# Fitting a minibinder to a helical face of hemerythrin

How does a small protein hold on to a surface that is partly oily and partly charged? The site considered here, on bacterial hemerythrin, mixed aromatic and aliphatic side chains with glutamates and lysines. A binder had to cover the nonpolar groups without stranding the charges away from water or a partner.

The target sequence was: MALIEWGTDLSVEVPAFDEQHKKLIDLLNQLHDAMLQRRGREVMGPLLDELLSYTNYHFAAEERAFDRFQYPECAKHMEEHRKLLATAQELKAKHDAGSLAITVEVMDFLKKWVAEHIRKCDKLYTAFFADKAVEG

The starting design, an 81-residue minibinder, was: SKEKREKIRKLLVKLFEKAGYPDYLADIILDSKNPKILIEIFINQNKENKEIRKAFKETLKKVAEIDEDKKEQLKELYESD

Folding the sequences together gives this model.
Amino acid sequence: MALIEWGTDLSVEVPAFDEQHKKLIDLLNQLHDAMLQRRGREVMGPLLDELLSYTNYHFAAEERAFDRFQYPECAKHMEEHRKLLATAQELKAKHDAGSLAITVEVMDFLKKWVAEHIRKCDKLYTAFFADKAVEG
Amino acid sequence: SKEKREKIRKLLVKLFEKAGYPDYLADIILDSKNPKILIEIFINQNKENKEIRKAFKETLKKVAEIDEDKKEQLKELYESD
Repeated sequence: MALIEWGTDLSVEVPAFDEQHKKLIDLLNQLHDAMLQRRGREVMGPLLDELLSYTNYHFAAEERAFDRFQYPECAKHMEEHRKLLATAQELKAKHDAGSLAITVEVMDFLKKWVAEHIRKCDKLYTAFFADKAVEG
Repeated sequence: SKEKREKIRKLLVKLFEKAGYPDYLADIILDSKNPKILIEIFINQNKENKEIRKAFKETLKKVAEIDEDKKEQLKELYESD
């Protein structure tokens, strides 16, 4: 069973960002599947690295669009990006040090935070970017 | 109960807003079966801020007073320094 599935209810109506959100969700599902299969740190570490790297890439793409088009709510949105990234970075650091296992509860938390960020934060920019040429 | 859940939710919203986190995290934490490990992450991220640490400690004590099922999970977080 997938941890999270992308659907039109998560669309921000910016095709480039929808595709990036789909990739983030795919990485979360891969990490969750590896956890369910009880894969070791040799698998979990690289998946966490890939998730962090792509999250950074995705947030940077959104933030460039915010800057280029002067999105009025960019400061609050970028603050949430920093909090999400800091949390994911801490989870990876603890996992790599052996002080935290990636459990069902941790994965459920990450799934919900990512989904709510899209629903509550990203969707606020849908109308603003409707007439903008956003490239990703 | 719904009344207990709403009381706890309001406490968590106030805490997360004070610490600069989005308030929907209150609902995510409230629905977690093991909120201790998640709350420890936020405590650690704010370990250099005495005001926020105190706010976490005070809030967790109030949550434990409202919901006995969470008391044993959270006791170590508000009784330790």

Every structure and outcome here came from prediction, and no binding was measured.

At the start, the binder's second helix lay against the target's Phe109 and Trp113, the loop before it touched the target's Glu80 and Lys83, and its third helix reached across to the target's Ala86, Thr87, Glu90 and Leu91. Each mutant was built on, and compared with, the best design so far, which we will call the baseline. All mutations were in the binder.

## Asn44→Lys

Asn44→Lys, in the third helix, was predicted to be advantageous. The asparagine had hydrogen-bonded to the target's Glu90, and the lysine formed a salt bridge with it, a plausible gain beside an acidic side chain. The binder's Ile37 and Ile41 also reached the target's Lys94, and Ile41 met Thr87, although the binder's Asn34 left the target's Glu105. This mutant became the baseline.

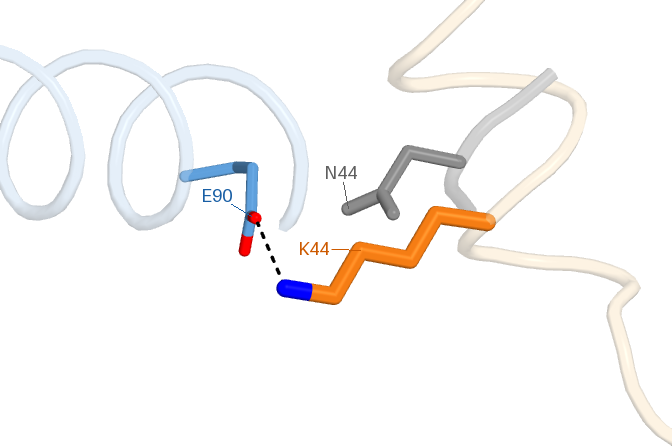
Asn44→Lys is shown beside the target's Glu90, with the old side chain gray, the new one orange and target residues blue. Dashes in these pictures mark polar contacts in a single prediction; the text goes by what most predictions agree on, which may be fewer bonds.

## Tyr21→His

With Tyr21→His, predicted binding was sharply reduced. This loop tyrosine had rested against the target's Lys83, whose hydrocarbon stem can suit a broad aromatic ring. The smaller, more polar histidine may have covered it poorly, but the mutant could not be placed reliably on the target, so its contacts were unknown.

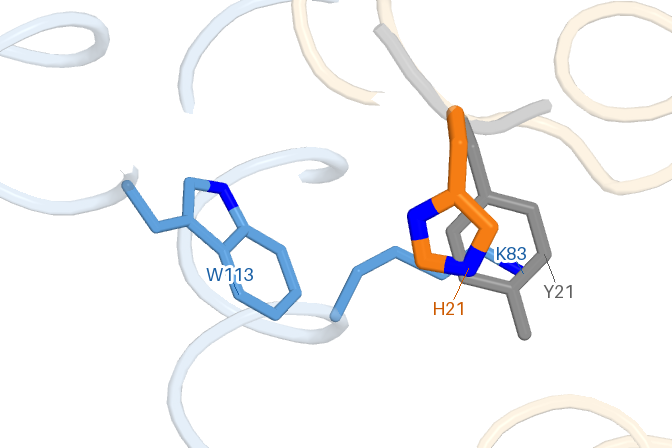
Tyr21→His is shown with the target's Lys83 and Trp113.

## Ile28→Trp

Ile28→Trp, in the second helix, was predicted to be severely damaging. Isoleucine had fitted against the target's Phe109 and Lys112, and with tryptophan no dependable complex emerged. A large, rigid ring system probably needed more room than this spot offered.

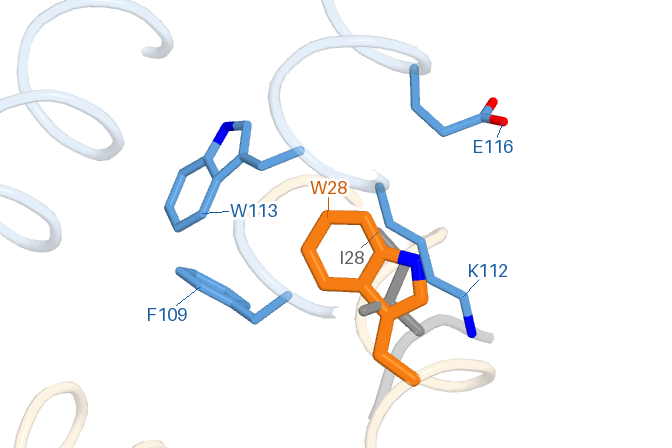
Ile28→Trp is shown with the target's Phe109, Lys112, Trp113 and Glu116.

## Leu38→Lys

Leu38→Lys greatly reduced predicted binding. The leucine, in the third helix, had leaned on the target's Phe109, whereas the mutant's position on the target was uncertain. The likely difficulty was the cost of drawing a charge out of water into a nonpolar contact.

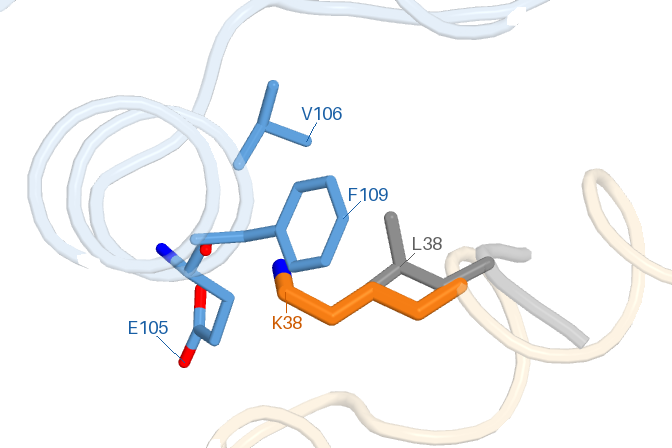
Leu38→Lys, laid onto the earlier design's pose, is shown with the target's Glu105, Val106 and Phe109.

## Lys44→His

For Lys44→His, predicted binding was reduced. Histidine still touched the target's Glu90, but a hydrogen bond replaced the salt bridge. The binder's Ile37 and Ile41 lost the target's Lys94 and Thr87, respectively, while its Gln45 gained a hydrogen bond to the backbone of the target's Ala86. The short ring may have fitted less well than a flexible chain. Lysine stayed.

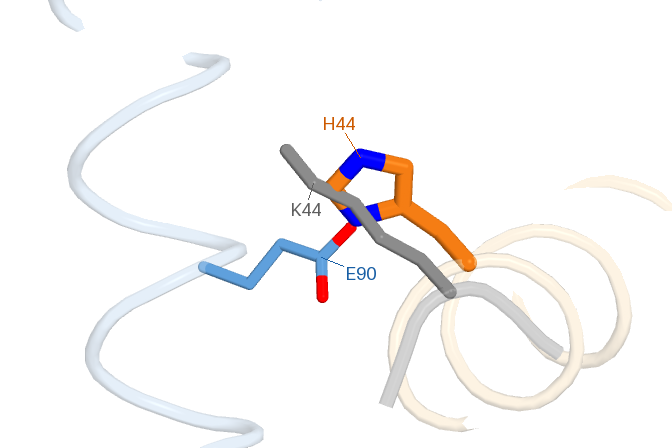
Lys44→His is shown with the target's Glu90.

## Pro22→Ala and Ile41→Val

Together, Pro22→Ala and Ile41→Val were predicted to be highly damaging. In the loop, proline had pressed against the target's Glu80, which alanine only grazed. In the third helix, isoleucine had spanned the target's Thr87, Glu90, Leu91 and Lys94, and the shorter valine fell away from Leu91 and Lys94. Both mutations thinned the packing, so neither could be singled out.

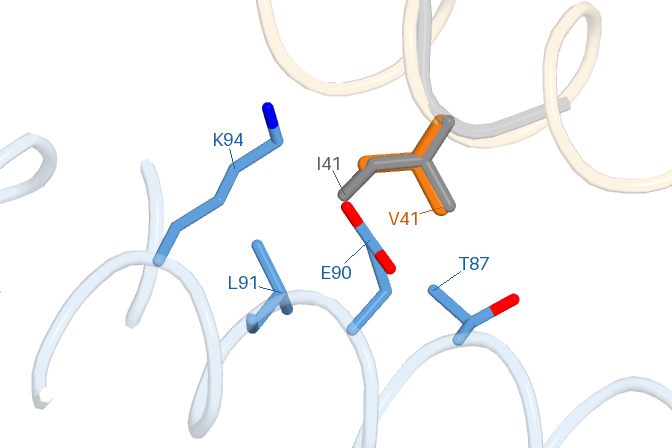
Ile41→Val is shown with the target's Thr87, Glu90, Leu91 and Lys94.

## Gly20→Ala and Lys44→Phe

Combining Gly20→Ala with Lys44→Phe reduced predicted binding steeply and left no trustworthy arrangement of the complex. The loop glycine had only brushed the target's Glu79 and Lys83, but glycine allows backbone turns that alanine resists. Phenylalanine put a bulky ring where lysine had paired with the target's Glu90. Either could have been responsible.

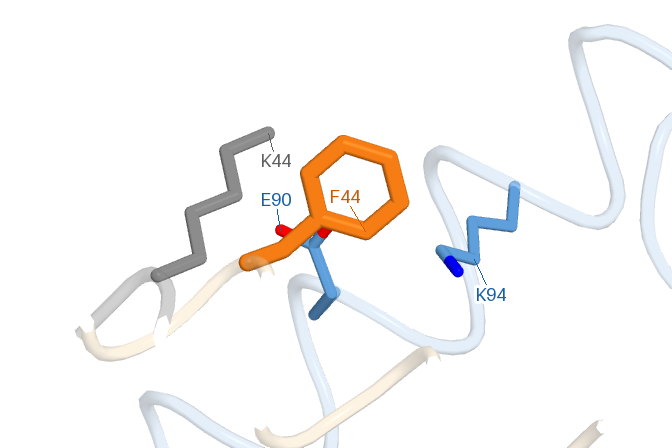
Lys44→Phe is shown with the target's Glu90 and Lys94.

## Ile37→Glu and Gln45→Gly

The pair Ile37→Glu and Gln45→Gly, both in the third helix, was predicted to be very damaging. Isoleucine had lain against the target's Lys94, and glutamine had hydrogen-bonded to its Thr87. Glutamate might have paired with that lysine, but no reliable complex appeared. Lost nonpolar surface, a lost hydrogen bond and a helix loosened by glycine were all possible causes.

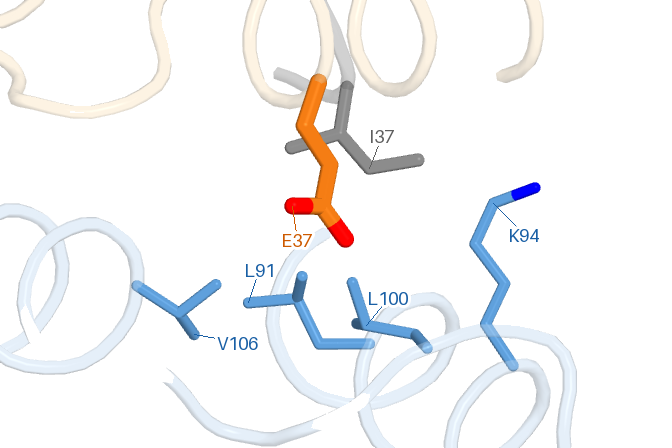
Ile37→Glu, laid onto the earlier design's pose, is shown with the target's Leu91, Lys94, Leu100 and Val106.

## Gln45→Glu

Predicted binding was reduced by Gln45→Glu. Yet glutamate kept the hydrogen bond to the target's Thr87, added one to its backbone, and nestled against Ala86 and Thr87. A negative charge near the target's Glu90 may have outweighed these gains. The binder's Lys44 also came close to the like-charged target Lys94, which the binder's Ile37 left for Leu100. The baseline kept its glutamine.

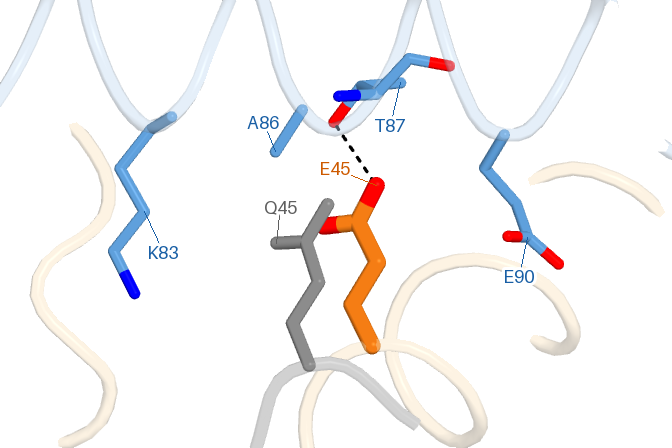
Gln45→Glu is shown with the target's Lys83, Ala86, Thr87 and Glu90.

## Leu38→Phe and Gln45→His

Leu38→Phe with Gln45→His improved predicted binding. Where leucine had touched only the target's Phe109, phenylalanine also reached Thr87, Leu91 and Val106. Histidine gave up the hydrogen bond to the target's Thr87 and settled against Ala86 and Glu90. The binder's Ile29 and Ile37 picked up the target's Phe109 and Leu100, respectively, although the binder's Phe42 lost Phe109 and Trp113, and its Ile41 lost Lys94.

Fuller coverage of a nonpolar patch was an attractive explanation, but neither mutation was tested alone. Both entered the baseline.

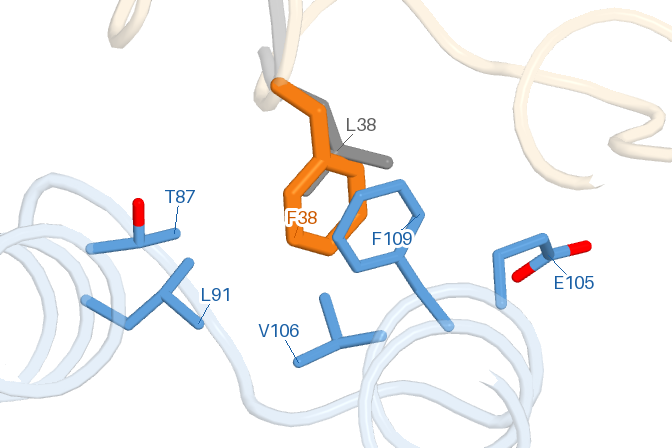
Leu38→Phe is shown with the target's Thr87, Leu91, Glu105, Val106 and Phe109.

## Ile29→Leu

Ile29→Leu, in the second helix, was predicted to be tolerated, with essentially no change. Isoleucine had sat against the target's Phe109, and its isomer scarcely reached the ring, suggesting that this contact contributed little. The baseline kept isoleucine.

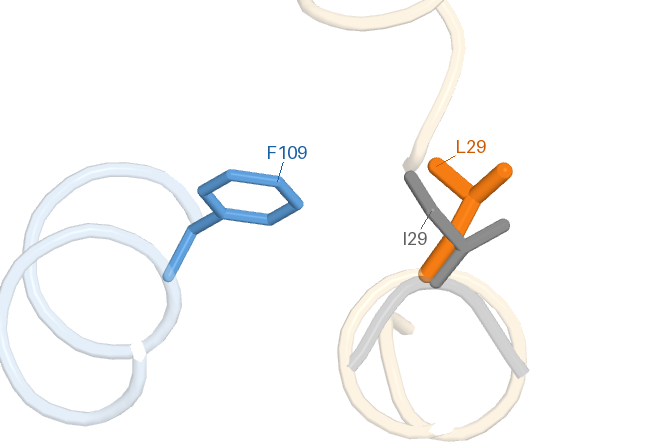
Ile29→Leu is shown with the target's Phe109.

## Leu25→Ala

A large reduction in predicted binding followed Leu25→Ala. The leucine, in the second helix, had rested on the target's Trp113, while alanine made no lasting contact. The binder's Tyr24 also lost its hydrogen bond to Trp113, and its Ile29 and Ile37 left the target's Phe109 and Leu100. Leucine's fit against the tryptophan apparently helped seat the wider interface.

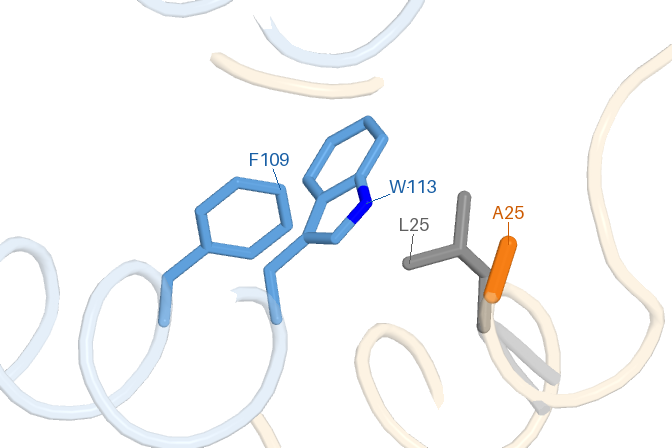
Leu25→Ala is shown with the target's Phe109 and Trp113.

## Pro22→Lys

Pro22→Lys was predicted to be damaging. In this baseline, proline touched the target's Glu80 and Trp113. Lysine touched Glu80 and Cys121 but formed no salt bridge, and the hydrogen bond from the binder's Tyr24 to the target's Trp113 disappeared. Proline's compact, rigid ring may have helped position the start of the second helix, and it was retained.

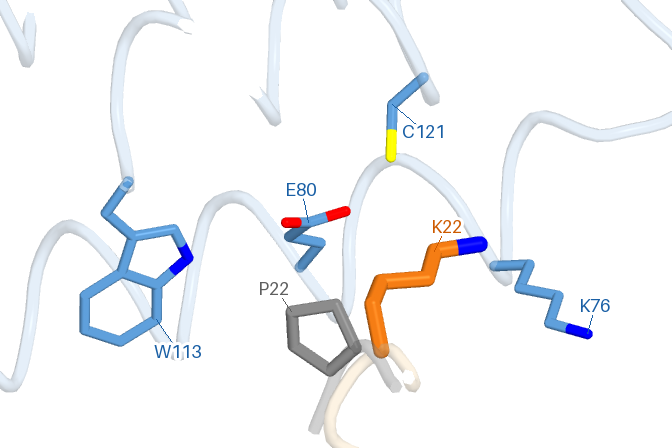
Pro22→Lys is shown with the target's Lys76, Glu80, Trp113 and Cys121.

## Lys44→Leu

Lys44→Leu left predicted binding about unchanged. Leucine lay against the target's Glu90 without a salt bridge, and the binder's Phe38 slipped off the target's Thr87. The binder's His45, however, now hydrogen-bonded to Glu90, perhaps compensating. The salt bridge therefore looked dispensable in this setting, though lysine remained in the baseline.

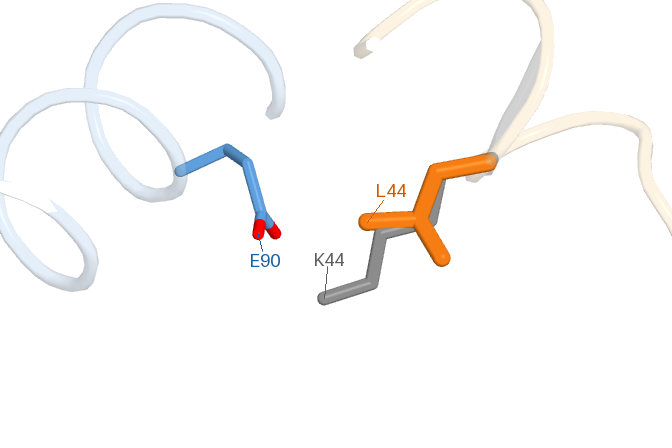
Lys44→Leu is shown with the target's Glu90.

## Lys70→Tyr

Lys70→Tyr, in the fifth helix, was predicted to be advantageous. Neither side chain made a persistent contact with the target. Elsewhere, the binder's Asp31 gained a salt bridge to the target's Lys112, its Phe42 regained Trp113, and its Ile41 replaced Ile37 against the target's Lys94. The effect was presumably indirect, and the contacts did not reveal how it arose. This mutant became the baseline.

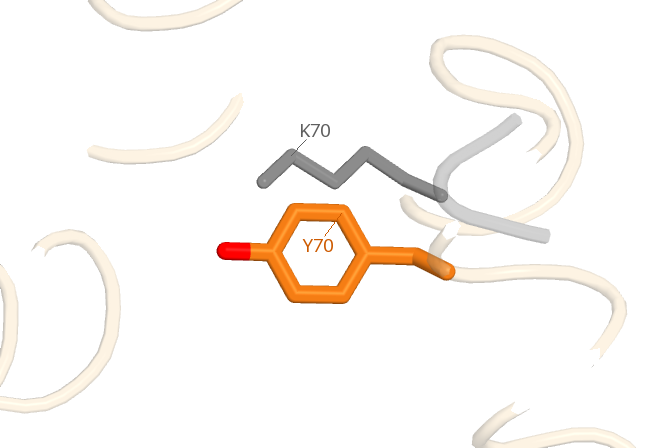
Lys70→Tyr is shown with no target residue close enough to be drawn.

## Ile28→Tyr

With Ile28→Tyr, predicted binding was greatly reduced. Isoleucine had touched the target's Phe109, Lys112 and Trp113. Tyrosine hydrogen-bonded to the backbone of Lys112 but lost Trp113. The binder's Tyr21 gained contact with that tryptophan, yet its Tyr24 lost the hydrogen bond there, and its Asp31 lost the salt bridge to Lys112. As with tryptophan earlier, an aromatic ring seemed too bulky for this position.

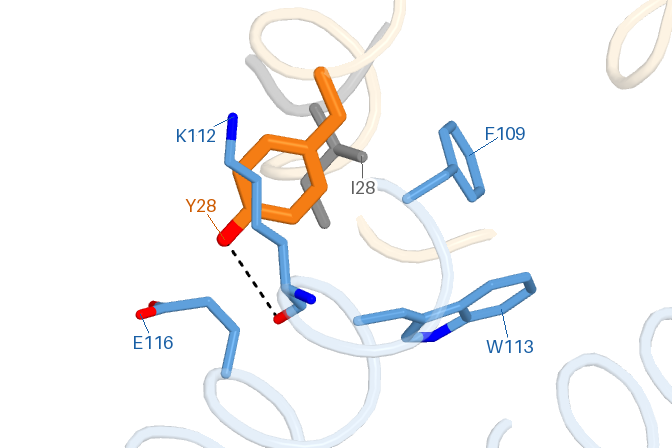
Ile28→Tyr is shown with the target's Phe109, Lys112, Trp113 and Glu116.

## Tyr24→Leu and Ile41→Val

Tyr24→Leu alongside Ile41→Val was predicted to be severely damaging, and the mutant could not be positioned with confidence. The tyrosine, in the second helix, had hydrogen-bonded to the target's Glu80 and Trp113 while also touching Glu116, His117 and Lys120. Leucine's side chain could make no such bonds. Valine again shortened the side chain that had spanned the target's Thr87 to Lys94, so the two effects could not be separated.

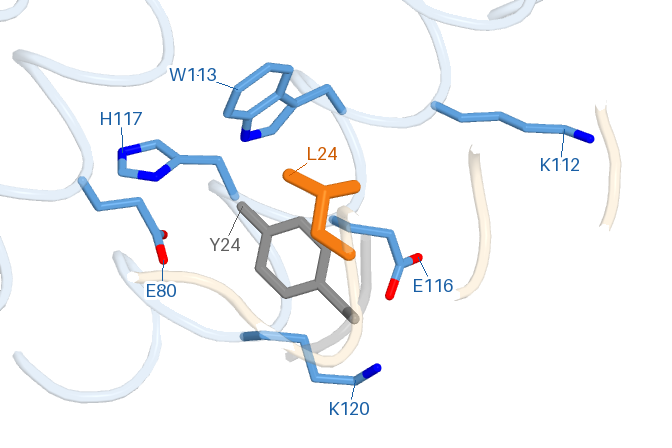
Tyr24→Leu, laid onto the earlier design's pose, is shown with the target's Glu80, Lys112, Trp113, Glu116, His117 and Lys120.

## Leu25→Phe

Leu25→Phe reduced predicted binding by a wide margin. Phenylalanine met the target's Leu84 instead of Trp113. The binder's Tyr24 lost its hydrogen bond to Trp113, its Ile28 lost contact with the same residue, and its Phe38 left the target's Val106. Since both a smaller and a larger side chain fared badly, this position appeared to need leucine's size and shape.

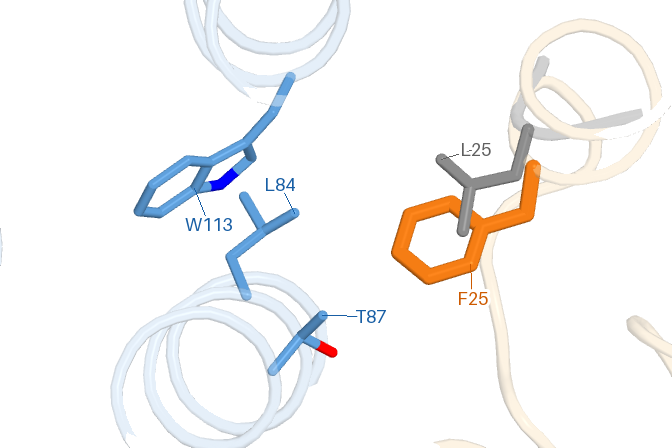
Leu25→Phe is shown with the target's Leu84, Thr87 and Trp113.

## What this target wants from a binder

The best design carried Leu38→Phe, Asn44→Lys, Gln45→His and Lys70→Tyr. Its predicted binding was greatly improved over the start, and its interface was modelled with confidence.

Its sequence was: SKEKREKIRKLLVKLFEKAGYPDYLADIILDSKNPKIFIEIFIKHNKENKEIRKAFKETLKKVAEIDEDYKEQLKELYESD

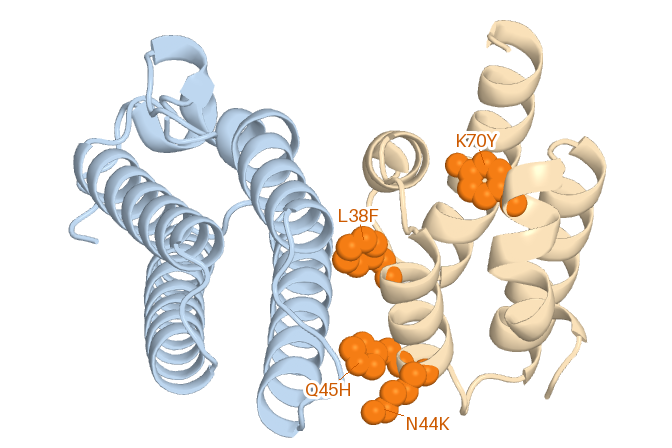
The whole final complex is shown with the target pale blue, the binder pale orange and the side chains that differ from the start as orange spheres.

Around the target's Phe109 and Trp113, the predictions favored closely fitted aliphatic side chains, namely the binder's Leu25 and Ile28. The binder's Tyr24 added hydrogen bonds to the target's Glu80 and Trp113, though it was never changed alone. In the binder's loop, Tyr21 against the target's Lys83 and Pro22 against Glu80 and Trp113 were preferred to the replacements tried.

On the binder's third helix, the favored design had Phe38 covering the target's Leu91, Val106 and Phe109, Ile41 reaching Leu91 and Lys94, and His45 beside Ala86 and Glu90. Support for these three came only from paired mutations. Binder position 44, facing the target's Glu90, suited lysine, or leucine once His45 was present. The binder's Tyr70 was also favored, for reasons that remained unclear.

The predictions argued against aromatic rings at binder positions 25 and 28, alanine at 25, lysine at 22 or 38, histidine at 21 or 44, and glutamate at 45. Above all, they favored nonpolar side chains of the proper size at the center of the site, and an extra hydrogen bond did not make up for disturbing that fit.